The target is a DUF4440 domain-containing protein.

Target sequence: MTNQDMYDLFHAFNRHDIEAVMEYFADDIVFDTVAGNEAYGTRIKGRQAVRERFEDTWGTMPDVQWINGNHYFADDRVISESTFVATQPDGKRIEADGVDIFTFRDGKIIGKQAFRKQRPPFEPA

Starting minibinder sequence: SRKEAKKIIRKIVKRIENNPDISELIKYFFKESAKVAERYEDPKYMLKKFVKYANVILKSNLSPEEKKILRKIVREVAKQ

This is the structural model for those sequences.
């Protein structure tokens, strides 16, 4: 995985391009979401299930973006910081800093752990 | 059938788009949610996903009138 690969991945996420996004993911991907009942959030296993979760995110938050991405590399991991931004149906904004920890094997993502600040949605100016 | 499910979703989105009592933001949400749901091949699953996304919209802080209109429309889809 290179810095260009991470830039391209986030650009694909921000275009809501499921086919481009999923090319980076291994068949045995494990995605731990921001929220859930477990210490790790909710654990989603497998390429098809993870694909559907990404589609659900875009299906429920059609303008969602991960902006101002910065990527930090350490061995088989990349830590990506960004700001999650979206509009709710009531017009309130979500804007919260977060982190994704990606684990790689042979140039494919086998792990994604998502974290985000617990900022309430707010009325835009 | 897949074609029939897509027709149901598109008819519902058009009804929402043509309703002056529904905000432009909500019309946008339904239109975009439909695009994502329509990517699914299985017609029952496509409708299930559309209803899932519609219910997320309905849980938001909408006007009582918007909720009443949208709930009626979504129930008609769920009967399919």
């Amino acid at each position: 995985m290179t810095n260009q690969d991470m830039y391209d991945l986030f650009h694909a996420f921000n275009r809501h391009d499921i086919e481009a996004v999923m090319e980076y993911f291994a068949d045995d991907i494990v995605f731990d979401t921001v929220a859930g009942n477990e210490a790790y959030g909710t654990r989603i296993k497998g390429r098809q299930a993870v694909r559907e979760r990404f589609e659900d995110t875009w299906g429920t938050m059609p303008d969602v973006q991960w902006i101002n991405g910065n990527h930090y590399f350490a061995d088989d991991r990349v830590i990506s910081e960004s700001t999650f931004v979206a509009t709710q149906p009531d017009g309130k904004r979500i804007e919260a800093d977060g982190v994704d920890i990606f684990t790689f094997r042979d140039g494919k993502i086998i792990g994604k752990q998502a974290f985000r600040k617990q900022r309430p949605p707010f009325e835009p100016a | 059938s897949r074609k029939e499910a897509k027709k149901i979703i598109r008819k519902i989105v058009k009804r929402i788009e043509n309703n002056p009592d529904i905000s432009e933001l909500i019309k946008y949400f339904f239109k975009e949610s439909a695009k994502v749901a329509e990517r699914y091949e299985d017609p029952k699953y496509m409708l299930k996903k559309f209803v899932k996304y519609a219910n997320v919209i309905l849980k938001s802080n909408l006007s009582p009138e918007e909720k009443k209109i949208l709930r009626k429309i979504v129930r008609e889809v769920a009967k399919q």

Every structure and every effect on binding described here is computed, not measured.

## Design 1: F29→R/Y53→A

The binder's F29, on helix 2, rests against target loop residues P62, Q88 and P89. Its Y53, on helix 3, hydrogen-bonds to target D56 and lies across D56, G59 and T60.

The pair scores far below the starting design, which remains the running best. No reliable bound structure emerges, probably because a charged chain and a methyl group are poor substitutes for two broad aromatic rings.

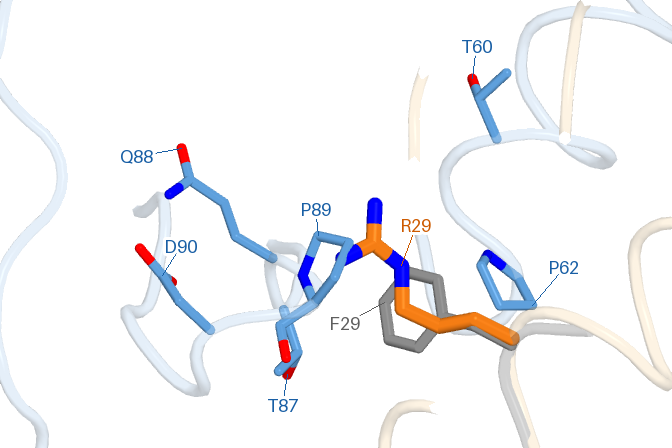
F29→R laid onto the starting pose, with the old side chain gray, the new one orange, and target T60, P62, T87, Q88, P89 and D90 blue. The close-ups each come from a single predicted structure, whose polar contacts are dashed; the description keeps to bonds found in a majority of the models.

## Design 2: I26→T/Y28→I

Each of these helix 2 residues touches a target proline: I26 meets P89, and Y28 meets P62.

Predicted affinity decreases sharply, and the binder's placement becomes uncertain. Aromatic rings often stack well on proline, so losing the tyrosine may matter, though its effect cannot be separated from that of the polar threonine.

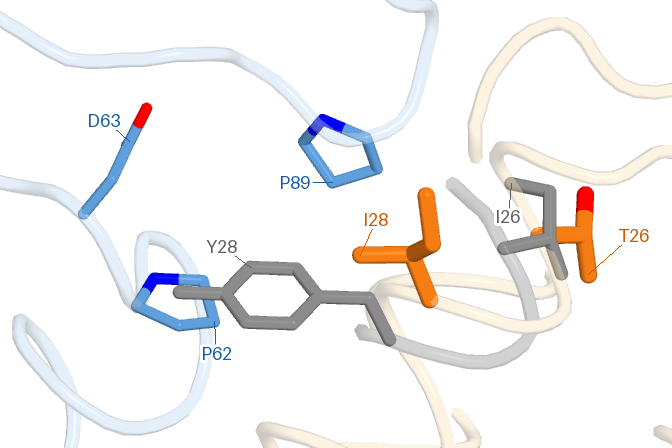
I26→T/Y28→I beside target P62, D63 and P89.

## Design 3: Y28→L/Y53→W

Two binder tyrosines change: Y28, which leans on target P62, and Y53, which covers the target helix and hydrogen-bonds to its D56.

This design ranks far lower, with no dependable contacts to inspect. Leucine has no ring, while tryptophan is bulkier than tyrosine and lacks its hydroxyl, so either could spoil the fit.

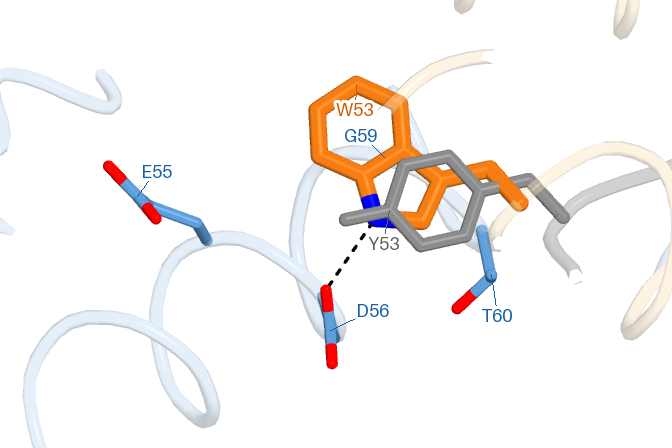
Y53→W with target E55, D56, G59 and T60.

## Design 4: V36→A/L62→G

The binder's V36, on helix 2, sits against target E55 and G59. Its L62, in the loop after helix 3, touches target P89.

Together the swaps are predicted to be harmful. A36 only grazes target G59, G62 makes no lasting contact, and several other contacts shift. Trimming both side chains likely gives up useful nonpolar packing.

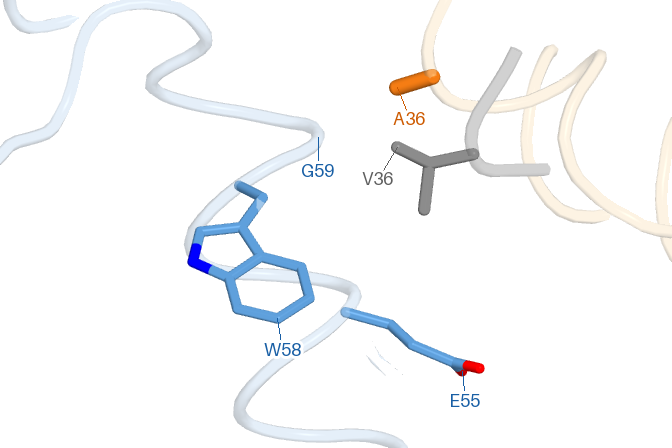
V36→A near target E55, W58 and G59.

## Design 5: I26→F/V36→T

Both swaps fall on helix 2, where I26 contacts target P89 and V36 contacts target E55 and G59.

The result falls far below the running best, and no convincing complex is predicted. Threonine keeps valine's shape but puts a hydroxyl into a packing site, and phenylalanine may be too large for position 26.

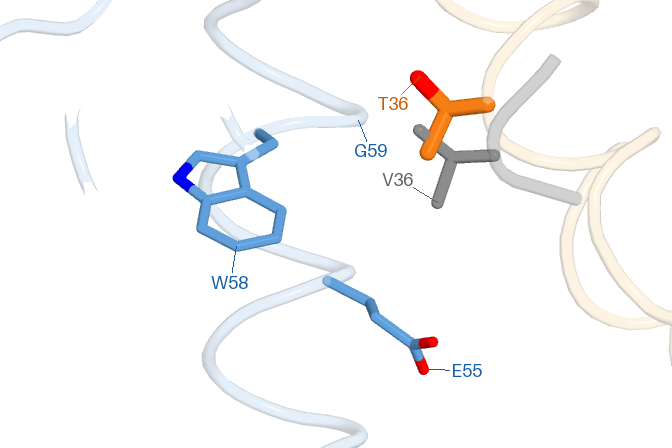
V36→T facing target E55, W58 and G59.

## Design 6: L25→Y/E32→P

On helix 2, the binder's L25 lies against target T87 and P89, and its E32 against target P62.

The combination is predicted to be very harmful, leaving the binding mode unresolved. Proline lacks the backbone NH that a helix needs, so a distorted helix 2 is a plausible cause, although the larger tyrosine may contribute.

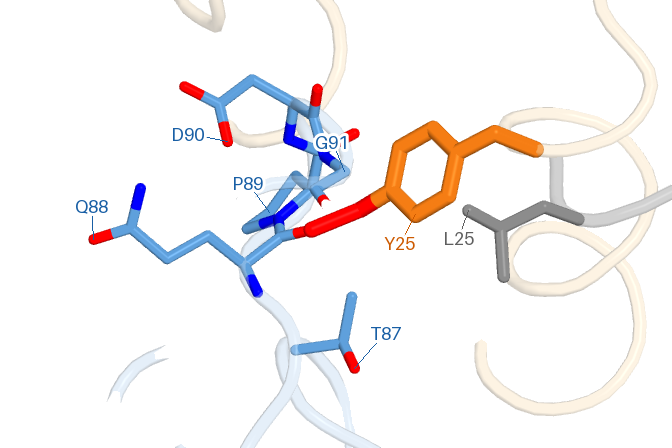
L25→Y alongside target residues T87 through G91.

## Design 7: V56→A/L62→Y

The binder's V56, on helix 3, touches target T60, while its loop residue L62 touches target P89.

Predicted affinity decreases greatly, and the modelled arrangement is too uncertain to read. Alanine may leave a gap over the target helix, and tyrosine may crowd the target loop.

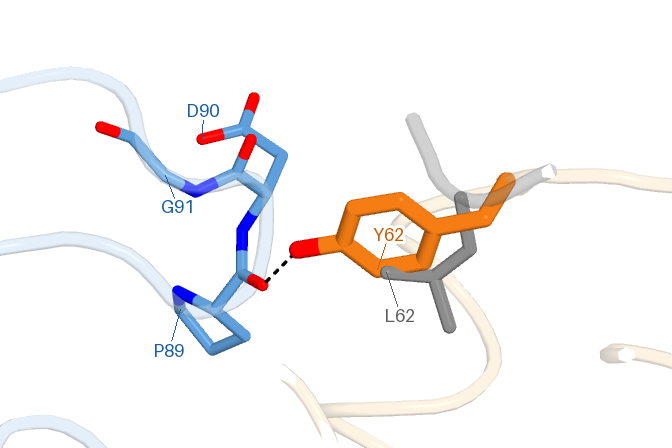
L62→Y with target P89, D90 and G91.

## Design 8: Y28→I/N61→Y

Here the swaps replace binder Y28, which rests on target P62, and binder N61, a loop residue against target D90.

The design ranks much lower and has no well-defined placement. All three designs so far that remove Y28 fare this way, hinting that its ring matters, but each carries a second swap.

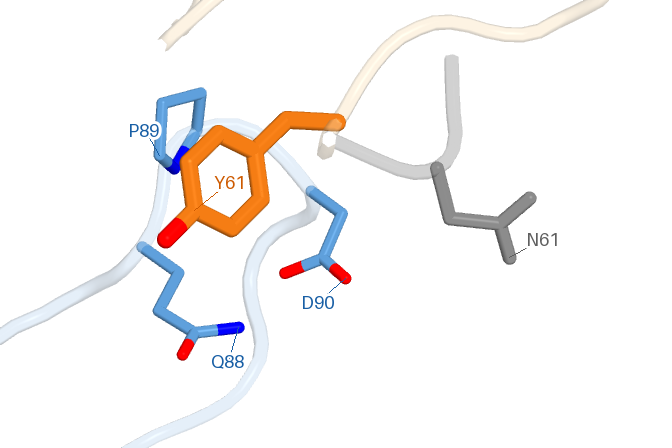
N61→Y next to target Q88, P89 and D90.

## Design 9: F29→Q/S60→M

The binder's F29 spans target P62, Q88 and P89, and its loop residue S60 also meets P89.

This pair scores far below the running best, without a trustworthy bound structure. Flexible, polar glutamine probably cannot replace a flat ring between two prolines, and methionine may need more room than serine leaves.

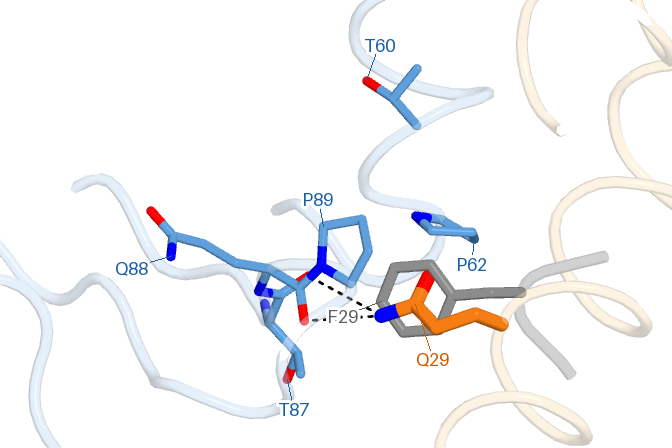
F29→Q among target T60, P62, T87, Q88 and P89.

## Design 10: L25→N/Y40→N

The binder's L25 contacts target T87 and P89. Its Y40, in the loop after helix 2, lies on target E52 and hydrogen-bonds to target E55.

Predicted affinity decreases. N25 forms hydrogen bonds to the target backbone at Q88 and P89, but N40 has no stable partner. The new bonds apparently do not repay the loss of the leucine and tyrosine contacts.

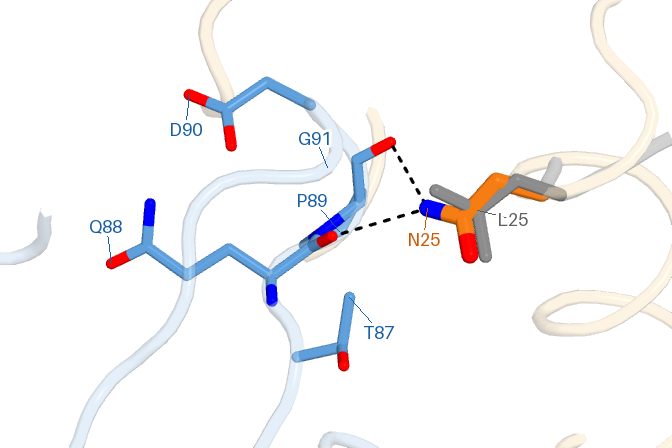
L25→N beside target residues T87 through G91.

## Design 11: I26→F/F29→Y

These helix 2 neighbors both touch target P89, and F29 also reaches target P62 and Q88.

The swaps are predicted to be strongly harmful, and the binder cannot be placed with confidence. Even one added hydroxyl might be unwelcome at position 29, but I26→F also appears in design 5 and could account for both drops.

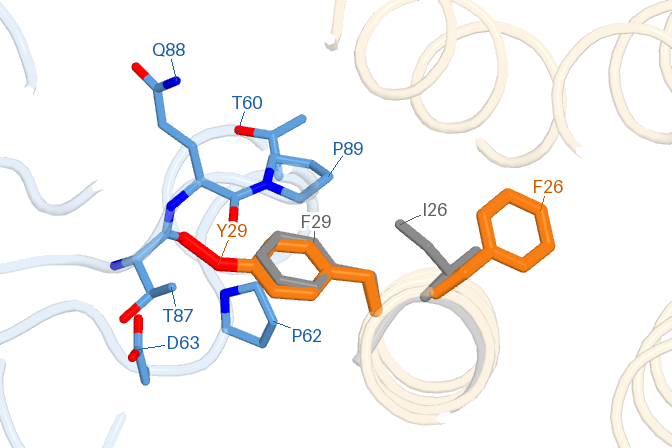
I26→F/F29→Y with target residues including P62, Q88 and P89.

## Design 12: E32→K/V36→M

One helical turn apart, the binder's E32 meets target P62 and its V36 meets target E55 and G59.

The design ranks lower. K32 still touches P62, and M36 trades target E55 for W58 while keeping G59. Binder Y40 and Y45 both stop packing against target E52, suggesting that the longer side chains disturb the neighboring fit.

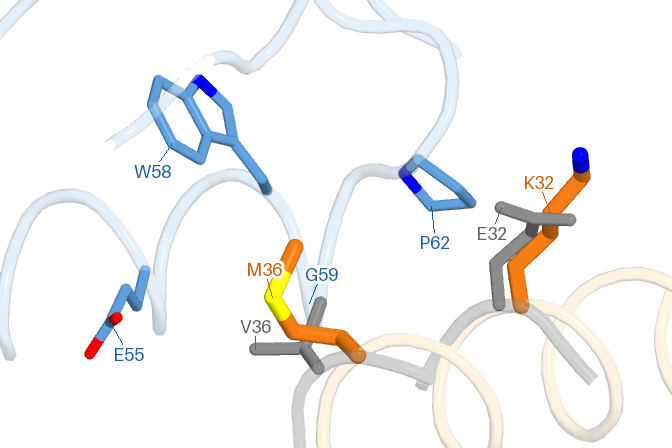
E32→K/V36→M near target E55, W58, G59 and P62.

## Design 13: Y28→L/Y53→R

The binder's Y28 rests on target P62, and its Y53 covers target D56, G59 and T60, hydrogen-bonding to D56.

Predicted affinity decreases steeply, so the starting design is still the running best. No credible complex emerges. Arginine could in principle pair with D56, but that possibility does not seem to offset losing two rings.

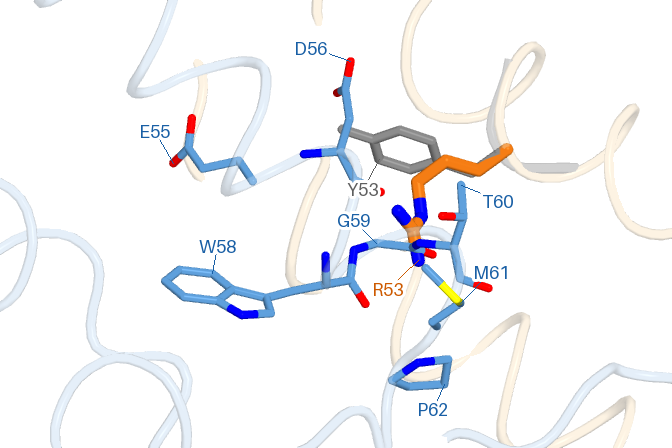
Y53→R laid onto the starting pose, with target residues including D56, G59 and T60.

## Design 14: E32→N/N61→D

The binder's E32, on helix 2, lies against target P62, and its loop residue N61 against target D90.

This design ranks higher and becomes the running best, carrying both swaps forward. N32 keeps the P62 contact and hydrogen-bonds to the backbone of target W58 and G59. D61 stays against D90 and adds a backbone hydrogen bond to it, while binder L25 loses target T87.

Asparagine's amide can donate to the free carbonyls at a helix end, which a charged glutamate cannot. That may explain the gain, though neither swap is tested alone.

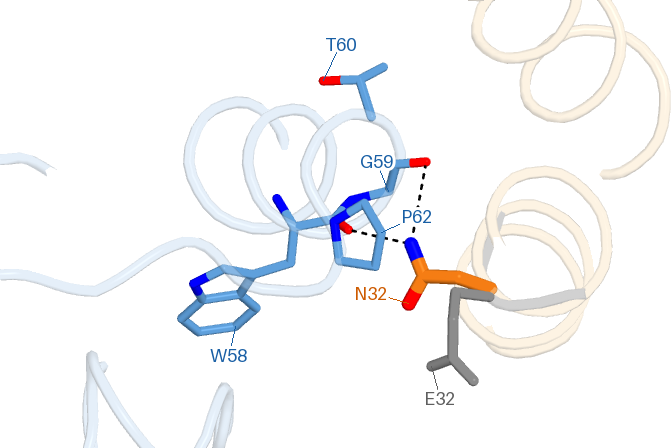
E32→N with target W58, G59, T60 and P62.

## Design 15: K49→T/D61→N

The binder's K49, on helix 3, forms a salt bridge with target D56. Its D61, which touches target D90 and makes a backbone hydrogen bond there, returns to asparagine.

The pair scores far below the running best and is dropped, with its bound geometry uncertain. Because the starting design docks with N61, suspicion falls more on the lost salt bridge, which short, neutral threonine cannot make.

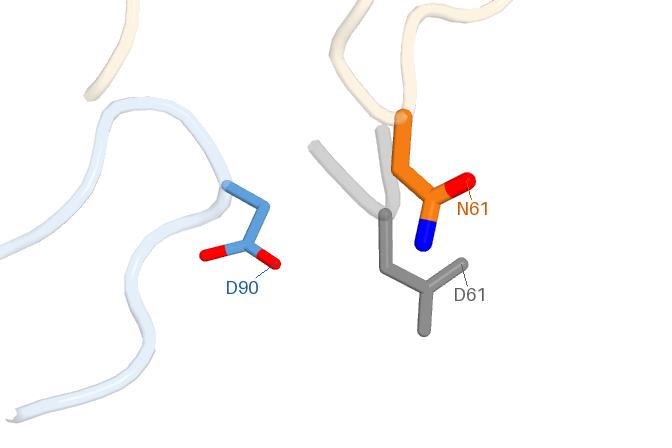
D61→N next to target D90.

## Design 16: I26→V/Y45→K

The binder's I26 touches target P89. Its Y45, on helix 3, both packs against and hydrogen-bonds to target E52.

Predicted affinity increases, and both swaps join the running best. K45 keeps the packing against E52 and forms a salt bridge with it, whereas V26 only brushes P89. A positive charge plausibly suits the acidic target face of E52, E55 and D56, although the smaller valine may contribute too.

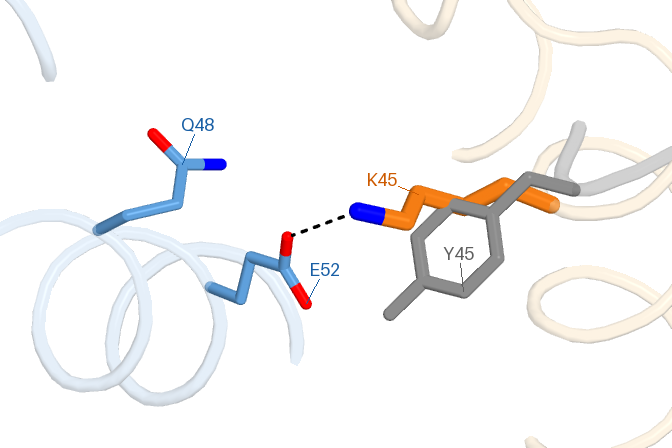
Y45→K facing target Q48 and E52.

## Design 17: S60→A/S63→P

In the loop after helix 3, the binder's S60 touches target P89, and its S63 has no regular target partner.

The swaps are predicted to be harmless but bring no clear gain, so neither is kept. A60 still meets P89, P63 stays off the target, and binder L25 regains target T87. The hydroxyl at position 60 appears dispensable.

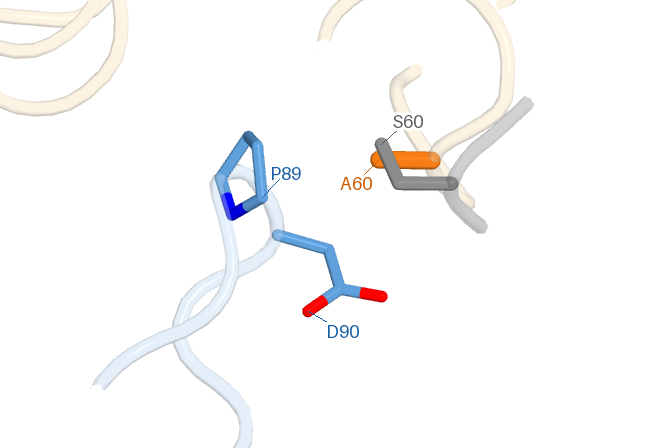
S60→A beside target P89 and D90.

## Design 18: S63→P/K68→R

Neither the binder's loop residue S63 nor its K68, on helix 4, makes sustained contact with the target.

Predicted affinity is about unchanged, and the running best stands. The new residues also stay clear of the target, which probably explains the lack of effect.

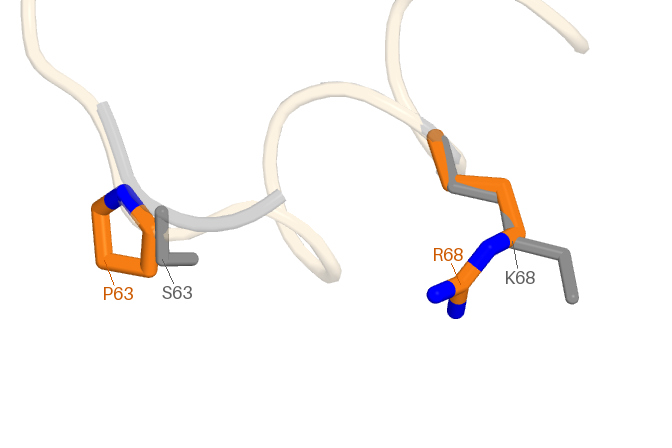
S63→P/K68→R, with no target residue close enough to draw.

## What the predictions favor

The best design overall is design 16, which carries I26→V/E32→N/Y45→K/N61→D. It scores above the start and has a confidently predicted interface.

Final sequence: SRKEAKKIIRKIVKRIENNPDISELVKYFFKNSAKVAERYEDPKKMLKKFVKYANVILKSDLSPEEKKILRKIVREVAKQ

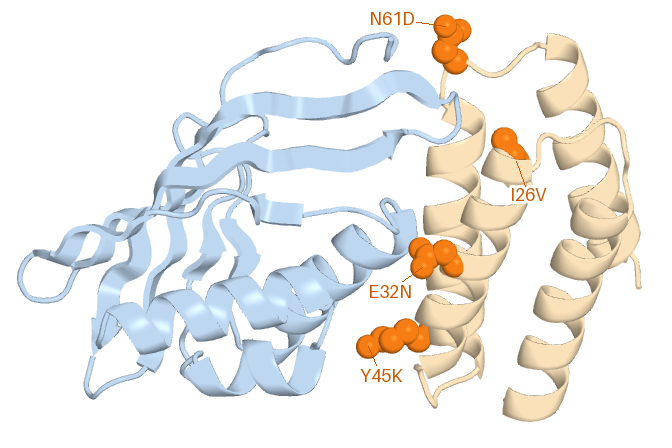
The final complex, with the target pale blue, the binder pale orange, and the side chains that differ from the start as orange spheres.

Around target P62 and P89, the predictions favor nonpolar cover: rings at binder Y28 and F29, supported by L25, I57 and L62, with a small residue at position 60. Near target G59 and T60, they favor binder V36, Y53 and V56 for packing, and the short polar N32 and S33 for hydrogen bonds to the target backbone.

Along the target's acidic E52, E55 and D56, they favor positive charge at binder R39, K45, K49 and K52, with hydrogen bonds from Y40 and Y53. Binder D61 forms a salt bridge with target K92 in the final model, which may offset its closeness to the like-charged target D90.

The predictions argue against replacing the aromatics at binder positions 28, 29, 40 and 53, changing V36, removing the charge at 49, adding bulk at 26 or in the loop at 60 to 62, and putting proline in helix 2. Since every swap comes paired with another, each of these preferences is an inference from combined effects.